# Editing a nanobody against an ArsR-type helix-turn-helix protein

The nanobody covers two neighboring patches on its target, an HTH arsR-type domain-containing protein. One is a largely nonpolar loop with its flanking helices, and the other is a pair of strands joined by an acidic turn.

Target sequence: MSIKPVVTQNTTAMTPGSDEGTFPTGPVAGVQQLLVALADPVRLEMVRRLRNTGVPMACAQLYDGINKSTATHHFKTLREAGITERLVIDGQTHQRLRADEVDAAVPGLLDSIVDSANREATARVGS

Starting nanobody: EVQLVESGGGLVQAGGSLRLFCAASGFTFSDFPTAWLRQAPGKRREWVALILPSGGTVYADSVKDRFTISRDNAKNTVSLQMNSLKPEDTAIYFCARITEHPDMLWGQGTQVTVSS

In silico complex, binder last:
């Protein structure tokens, strides 16, 4: 018996066939790809905001001063590295930081980088 | 003037249920996304559930199908119904409002303890 899993889907806590639900991200990438994904000021800010709040956030809350198409490319880079996953809630795309998964793959990375980014953000406001 | 106050925590046996409440003053819950988060001893705070102004909801995988977030606009409260509680649900539970520049306004938290 040849079973081709016709797509019904591999996901699925949610109702597939709509834009709603959680869209699984593959495993966290190796350390080099993680570093490349985080080495961009826009992506670092996205991760800083996600880590600081600790909740899924609407995509528009994660960037300023760039267009949506540029932001979408950045979200894709973070998802391909396994750092974030995409959720759609009431037709609005959100991103969730896969903090536990990244912490398990590279202990201490997120805290070190986000704490430094937070200090830089505070210094900019103070000047 | 702007405050969130959580209530409804307590001690419950595994398999039991609790309902938590979050009351707001100084703002209207239906204008903002609201989350429940929890922090167990020695662990980082983690989100549990989120409700949007539109009423859409999403849950962390660990609580899906056991917990329900809801909002009562007439009372200006958000609640979390917790069913089938497990010892690993033991934590301080926080209600939080999320704003446009992502700030979080938190309450002081309410303790939930689930005994085996």
């Amino acid at each position: 018996m040849s079973i081709k899993p016709v797509v019904t889907q591999n996901t699925t806590a949610m109702t597939p066939g709509s834009d709603e639900g959680t869209f699984p991200t593959g495993p966290v990438a190796g350390v080099q790809q993680l570093l490349v994904a985080l080495a961009d000021p826009v992506r670092l800010e996205m991760v800083r905001r996600l880590r600081n709040t600790g909740v899924p956030m609407a995509c528009a809350q994660l960037y300023d001063g760039i267009n949506k198409s540029t932001a979408t490319h950045h979200f894709k880079t973070l998802r391909e590295a396994g750092i974030t996953e995409r959720l759609v809630i009431d037709g609005q795309t959100h991103q969730r930081l896969r903090a536990d998964e990244v912490d398990a793959a590279v202990p201490g990375l997120l805290d070190s980088i986000v704490d430094s980014a937070n200090r830089e953000a505070t210094a900019r406001v103070g000047s | 003037e702007v405050q969130l106050v959580e209530s409804g925590g307590g001690l419950v046996q595994a398999g039991g249920s609790l309902r938590l409440f979050c009351a707001a003053s100084g703002f209207t819950f239906s204008d903002f996304p609201t989350a429940w988060l929890r922090q167990a001893p020695g662990k980082r705070r983690e989100w549990v559930a989120l409700i949007l102004p539109s009423g859409g909801t999403v849950y962390a995988d660990s609580v899906k199908d056991r917990f329900t977030i809801s909002r009562d606009n007439a009372k200006n409260t958000v609640s979390l119904q917790m069913n089938s509680l497990k010892p690993e649900d033991t934590a301080i539970y926080f209600c939080a409002r999320i704003t446009e520049h992502p700030d979080m306004l938190w309450g002081q938290g309410t303790q939930v303890t689930v005994s085996s």

Numbering runs sequentially along each chain, without an antibody scheme. The target's first patch includes R49, T53, V55, P56, M57 and Q61, and it meets the binder's CDR3 loop and framework residues L37 and W47. The second includes I89, D90 and H94, and it faces the binder's CDR2 loop.

Every structure and outcome here is a computed prediction, with nothing measured in a lab. Each mutant is compared with the baseline, the best design so far, which at first is the starting nanobody.

## 1. S54D

The model says S54D greatly weakens the interface with the target. In the baseline, CDR2 residue S54 rests against target D90 and forms a hydrogen bond with it. Aspartate replaces a hydroxyl donor with a negative charge beside another negative charge. Repulsion is a likely explanation, although the mutant cannot be placed reliably on the target. Serine stays.

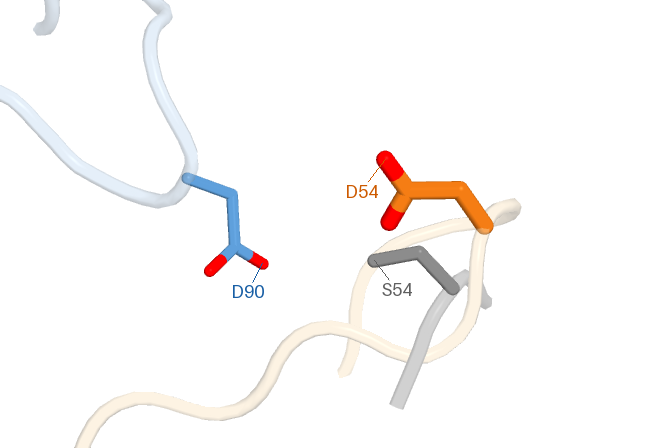
S54D beside target D90, with the old side chain in gray, the new one in orange and the target in blue. These views use one predicted model apiece and draw its polar contacts as dashes; a bond that most other predictions lack is treated as absent in the text.

## 2. L52Y

Taken alone, the L52Y mutant is predicted to bind far less tightly than the baseline. L52, also in CDR2, makes a nonpolar contact with target I89. With tyrosine there, no dependable binding arrangement emerges. The larger, stiffer ring may not fit where leucine does, and the edit is dropped.

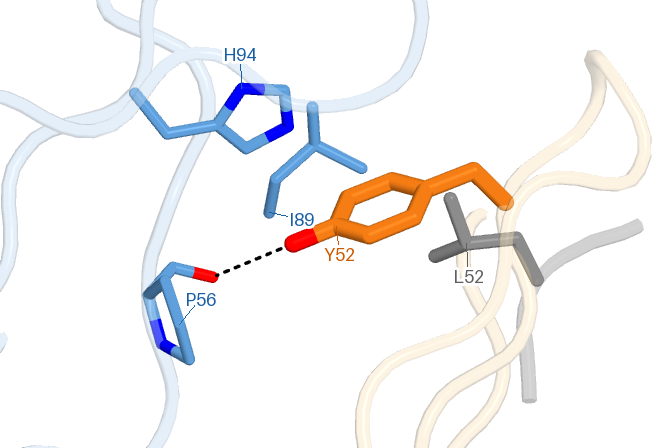
L52Y with target P56, I89 and H94.

## 3. L50Y

With L50Y applied, predicted binding is sharply reduced. CDR2 residue L50 only grazes target P56 and I89. Tyrosine reaches target V55 and forms a hydrogen bond to the backbone of P56, while the binder shifts on the target. Making room for the ring probably costs more than these new contacts return, so a gained hydrogen bond is not enough to judge an edit by. L50 is retained.

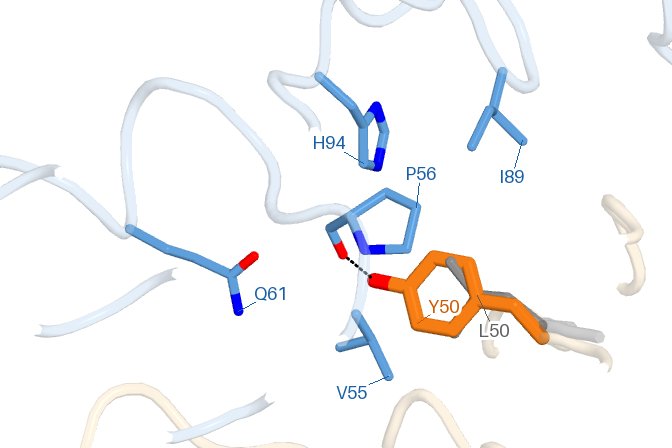
L50Y among target V55, P56, Q61, I89 and H94.

## 4. G56N

With G56N, computed affinity for the target falls steeply. G56 in CDR2 forms a hydrogen bond to target D90 through its backbone. The mutant has no trustworthy pose, so its contacts are unknown. Glycine allows unusual backbone angles and close approach, and adding a side chain may disturb either. The baseline keeps glycine.

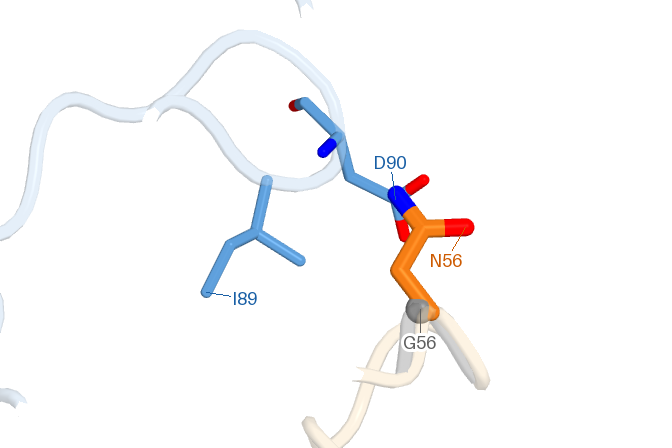
G56N laid onto the baseline's pose, with target I89 and D90.

## 5. T99E

Note that T99E is expected to weaken the complex severely. The backbone of CDR3 residue T99 forms a hydrogen bond with target Q61, whereas the glutamate mutant finds no convincing placement. Glutamate could in principle make the same backbone bond, so the contacts do not explain the loss, though a change in loop shape is possible. T99 remains.

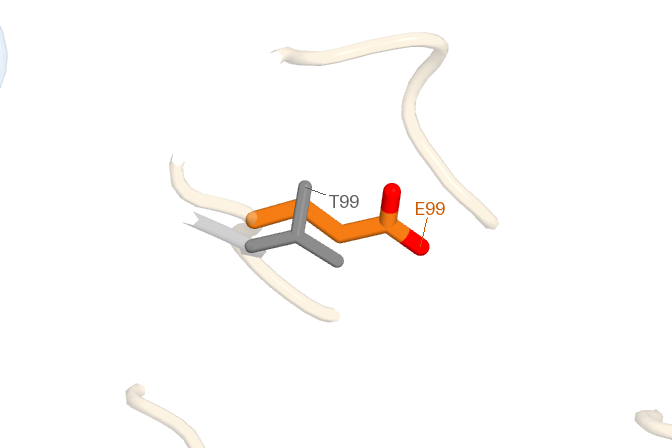
T99E laid onto the baseline's pose, with no target residue close enough to be drawn.

## 6. M104L

For the binder carrying M104L, modelled association with the target is favored over the baseline. This CDR3 position lies against target T53 both before and after the edit, so no new partner accounts for the gain. Leucine is branched and less flexible than methionine, and it may fit the same surface while giving up less freedom of motion. M104L joins the baseline.

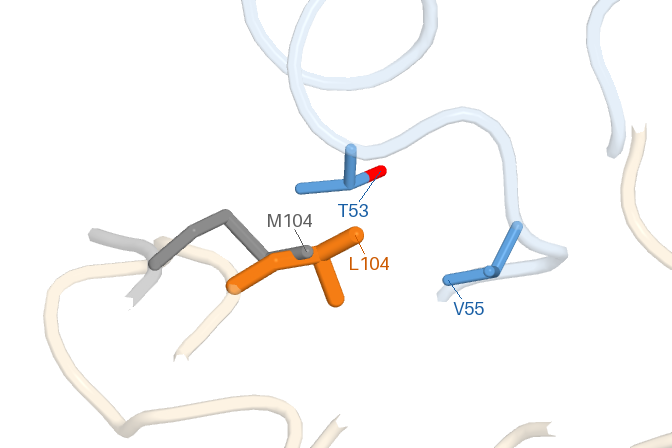
M104L with target T53 and V55.

## 7. A35L

According to the model, A35L leaves the interface much weaker. A35, at the end of CDR1, makes only glancing contact with target V55, and the leucine mutant has no reliable bound structure. Binder residues L37, W47 and I98 already surround that valine, so there may be no space for a larger side chain. Alanine is kept.

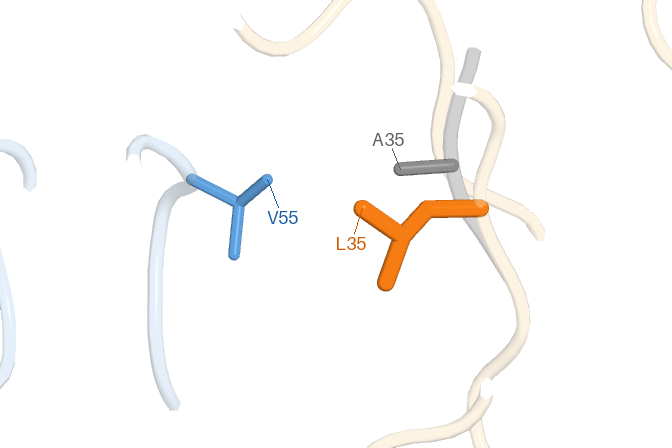
A35L beside target V55.

## 8. P102F

On its own, P102F is predicted to make the binder hold the target more tightly than the baseline does. P102 in CDR3 sits against target R49 and M57. Phenylalanine keeps the R49 contact but gives up M57. The binder also shifts, and its I98 gains contacts with target T53 and M57.

An aromatic ring is a good partner for arginine's flat, charged end and its nonpolar stem. The benefit could come from that pairing, from the fuller packing of I98, or from both. P102F is carried forward, making the baseline M104L+P102F.

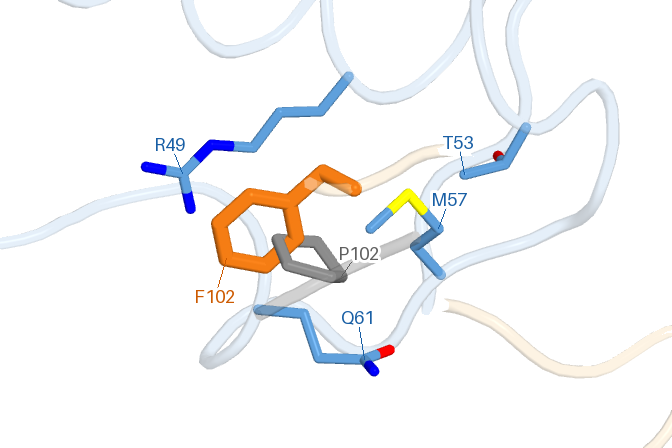
P102F with target R49, T53, M57 and Q61.

## 9. T57A

With T57A applied, binding is expected to be roughly maintained. Threonine and alanine at this CDR2 position both just brush target I89. Although the binder's pose moves, the threonine hydroxyl appears to contribute little. With no clear gain, the baseline keeps T57.

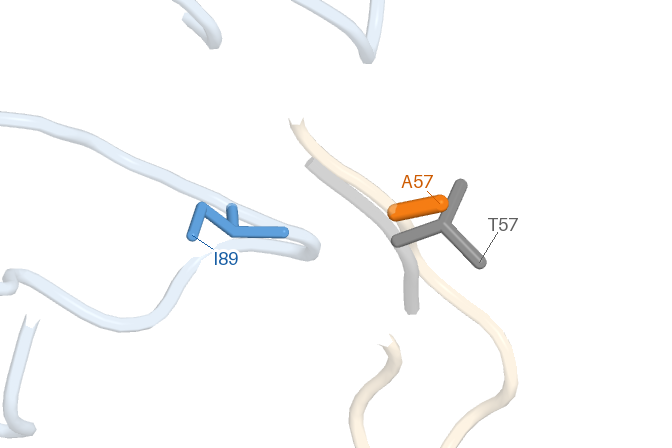
T57A near target I89.

## 10. V58A

With V58A, predicted affinity for the target increases. CDR2 residue V58 leans on target I89, and alanine preserves that contact despite its smaller size. The contacts alone do not explain the improvement, but less bulk may let CDR2 settle more comfortably against the strand. The baseline becomes M104L+P102F+V58A.

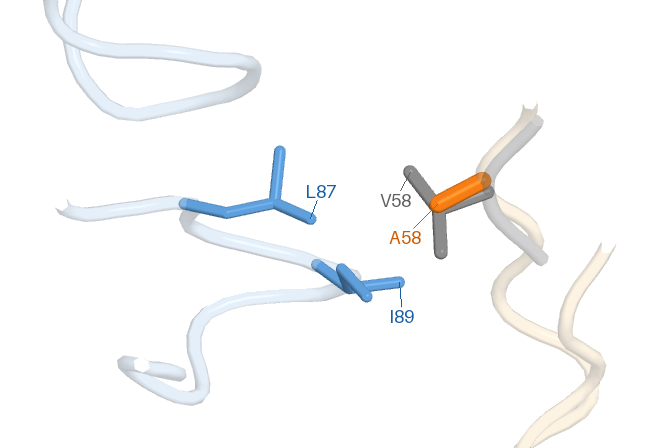
V58A with target L87 and I89.

## 11. I98P

I98P is expected to leave the strength of the complex about unchanged. In the baseline, CDR3 residue I98 nestles against target T53, V55 and M57, while proline makes no consistent contact. Binder F102 also loses the contact with target Q61 that it has in the current baseline, and binder E46 comes near the like-charged target D100.

These changes all look unfavorable, so the contacts do not account for the even result. The edit is not adopted.

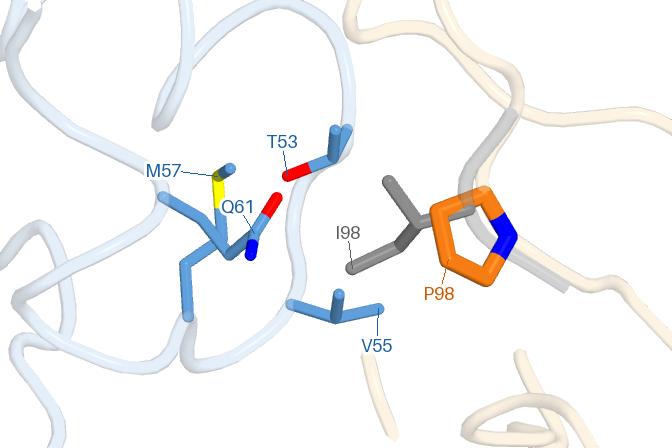
I98P with target T53, V55, M57 and Q61.

## 12. F102Y

For the binder carrying F102Y, computed association is on par with the baseline. Both rings lie against target R49 and Q61. This suggests that the shared aromatic ring is what counts at this CDR3 position, with the added hydroxyl making little difference. F102 stays.

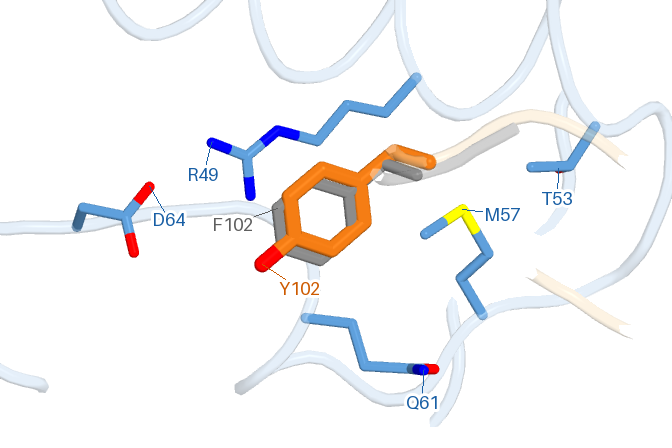
F102Y with target R49, T53, M57, Q61 and D64.

## 13. L104Y

The model says L104Y greatly weakens the interface. Leucine at this CDR3 position contacts target T53. Tyrosine keeps that contact, adds a hydrogen bond to the T53 backbone and reaches target V55, but binder F102 loses touch with target Q61.

The bulky ring may gain its own contacts at the expense of the rest of CDR3. Taken together, methionine, leucine and tyrosine suggest a site suited to a compact aliphatic side chain. L104 is retained.

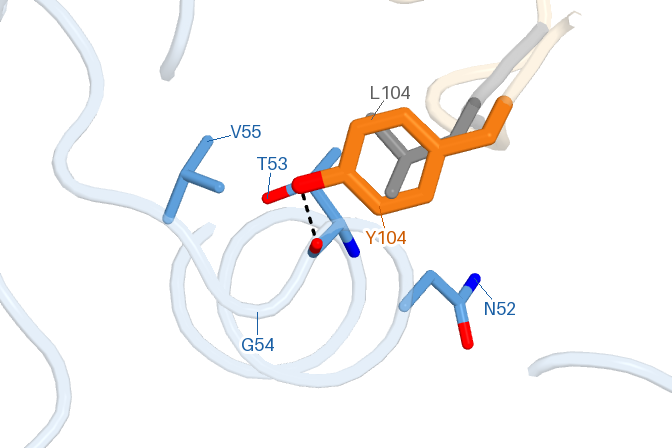
L104Y with target N52, T53, G54 and V55.

## 14. L50I

Taken alone, the L50I mutant is predicted to bind about as tightly as the baseline. Binder L50 now lightly touches target P56, I89 and H94, and isoleucine skims just P56 and I89. Compared with tyrosine at this CDR2 position, a nonpolar side chain of leucine's size seems much easier to accommodate. The baseline is unchanged.

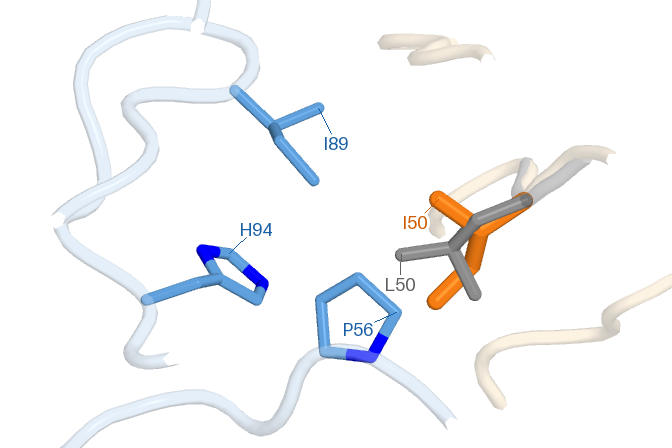
L50I with target P56, I89 and H94.

## 15. T57E

With T57E applied, modelled binding stays about the same. Glutamate, like threonine, has only a faint contact with target I89. Since both alanine and a longer, charged residue are tolerated, this CDR2 side chain probably lies at the margin of the interface. The edit is not carried forward.

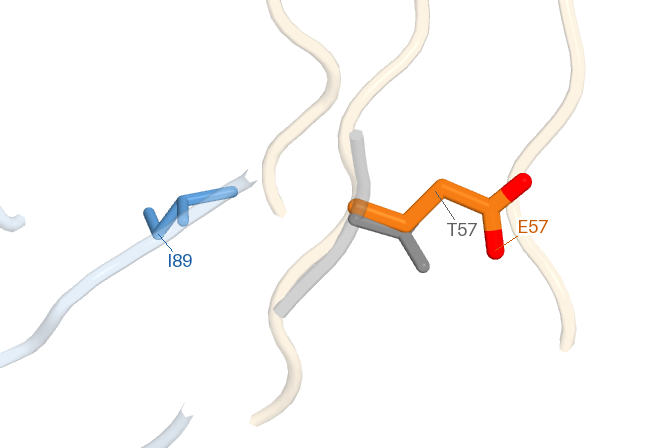
T57E near target I89.

## The resulting design

The best design overall is M104L+P102F+V58A. It is predicted to bind far better than the starting nanobody, and its interface is modelled with confidence.

Final nanobody: EVQLVESGGGLVQAGGSLRLFCAASGFTFSDFPTAWLRQAPGKRREWVALILPSGGTAYADSVKDRFTISRDNAKNTVSLQMNSLKPEDTAIYFCARITEHFDLLWGQGTQVTVSS

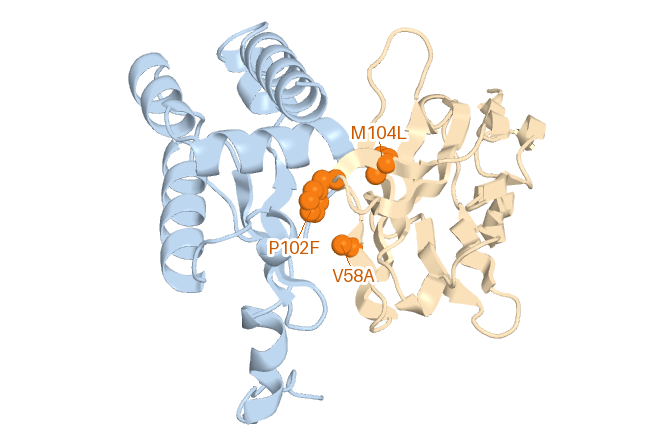
The whole final complex, with the target in pale blue, the binder in pale orange and the side chains changed by M104L+P102F+V58A as orange spheres.

## What this target wants from a binder

On the target's loop and flanking helices, the predictions favor closely fitted nonpolar side chains. Binder position 104 does best with leucine against target T53, and position 102 with phenylalanine or tyrosine against target R49 and Q61. Binder I98 spans target T53, V55 and M57, although proline there fares about as well.

The framework also carries part of the modelled interface. Binder L37 and W47 cover target V55, W47 extends to target P56 and R96, and binder R44 forms a salt bridge with target D111 while lying near the like-charged R51. No mutant tests these positions, so their preferences remain open.

Along the target's strands, the predictions favor binder L52 against I89 and H94, and a small alanine at binder position 58 against I89. Near target D90, they favor keeping the binder's hydrogen-bonding S54 and its G56. Binder position 50 accepts leucine or isoleucine, and position 57 accepts threonine, alanine or glutamate.

The predictions argue against aspartate at binder position 54, asparagine at 56 and glutamate at 99. They also disfavor the extra bulk of leucine at 35 or tyrosine at 50, 52 or 104. On this surface, they tend to reward a side chain that fits the available space over one that simply touches more of the target.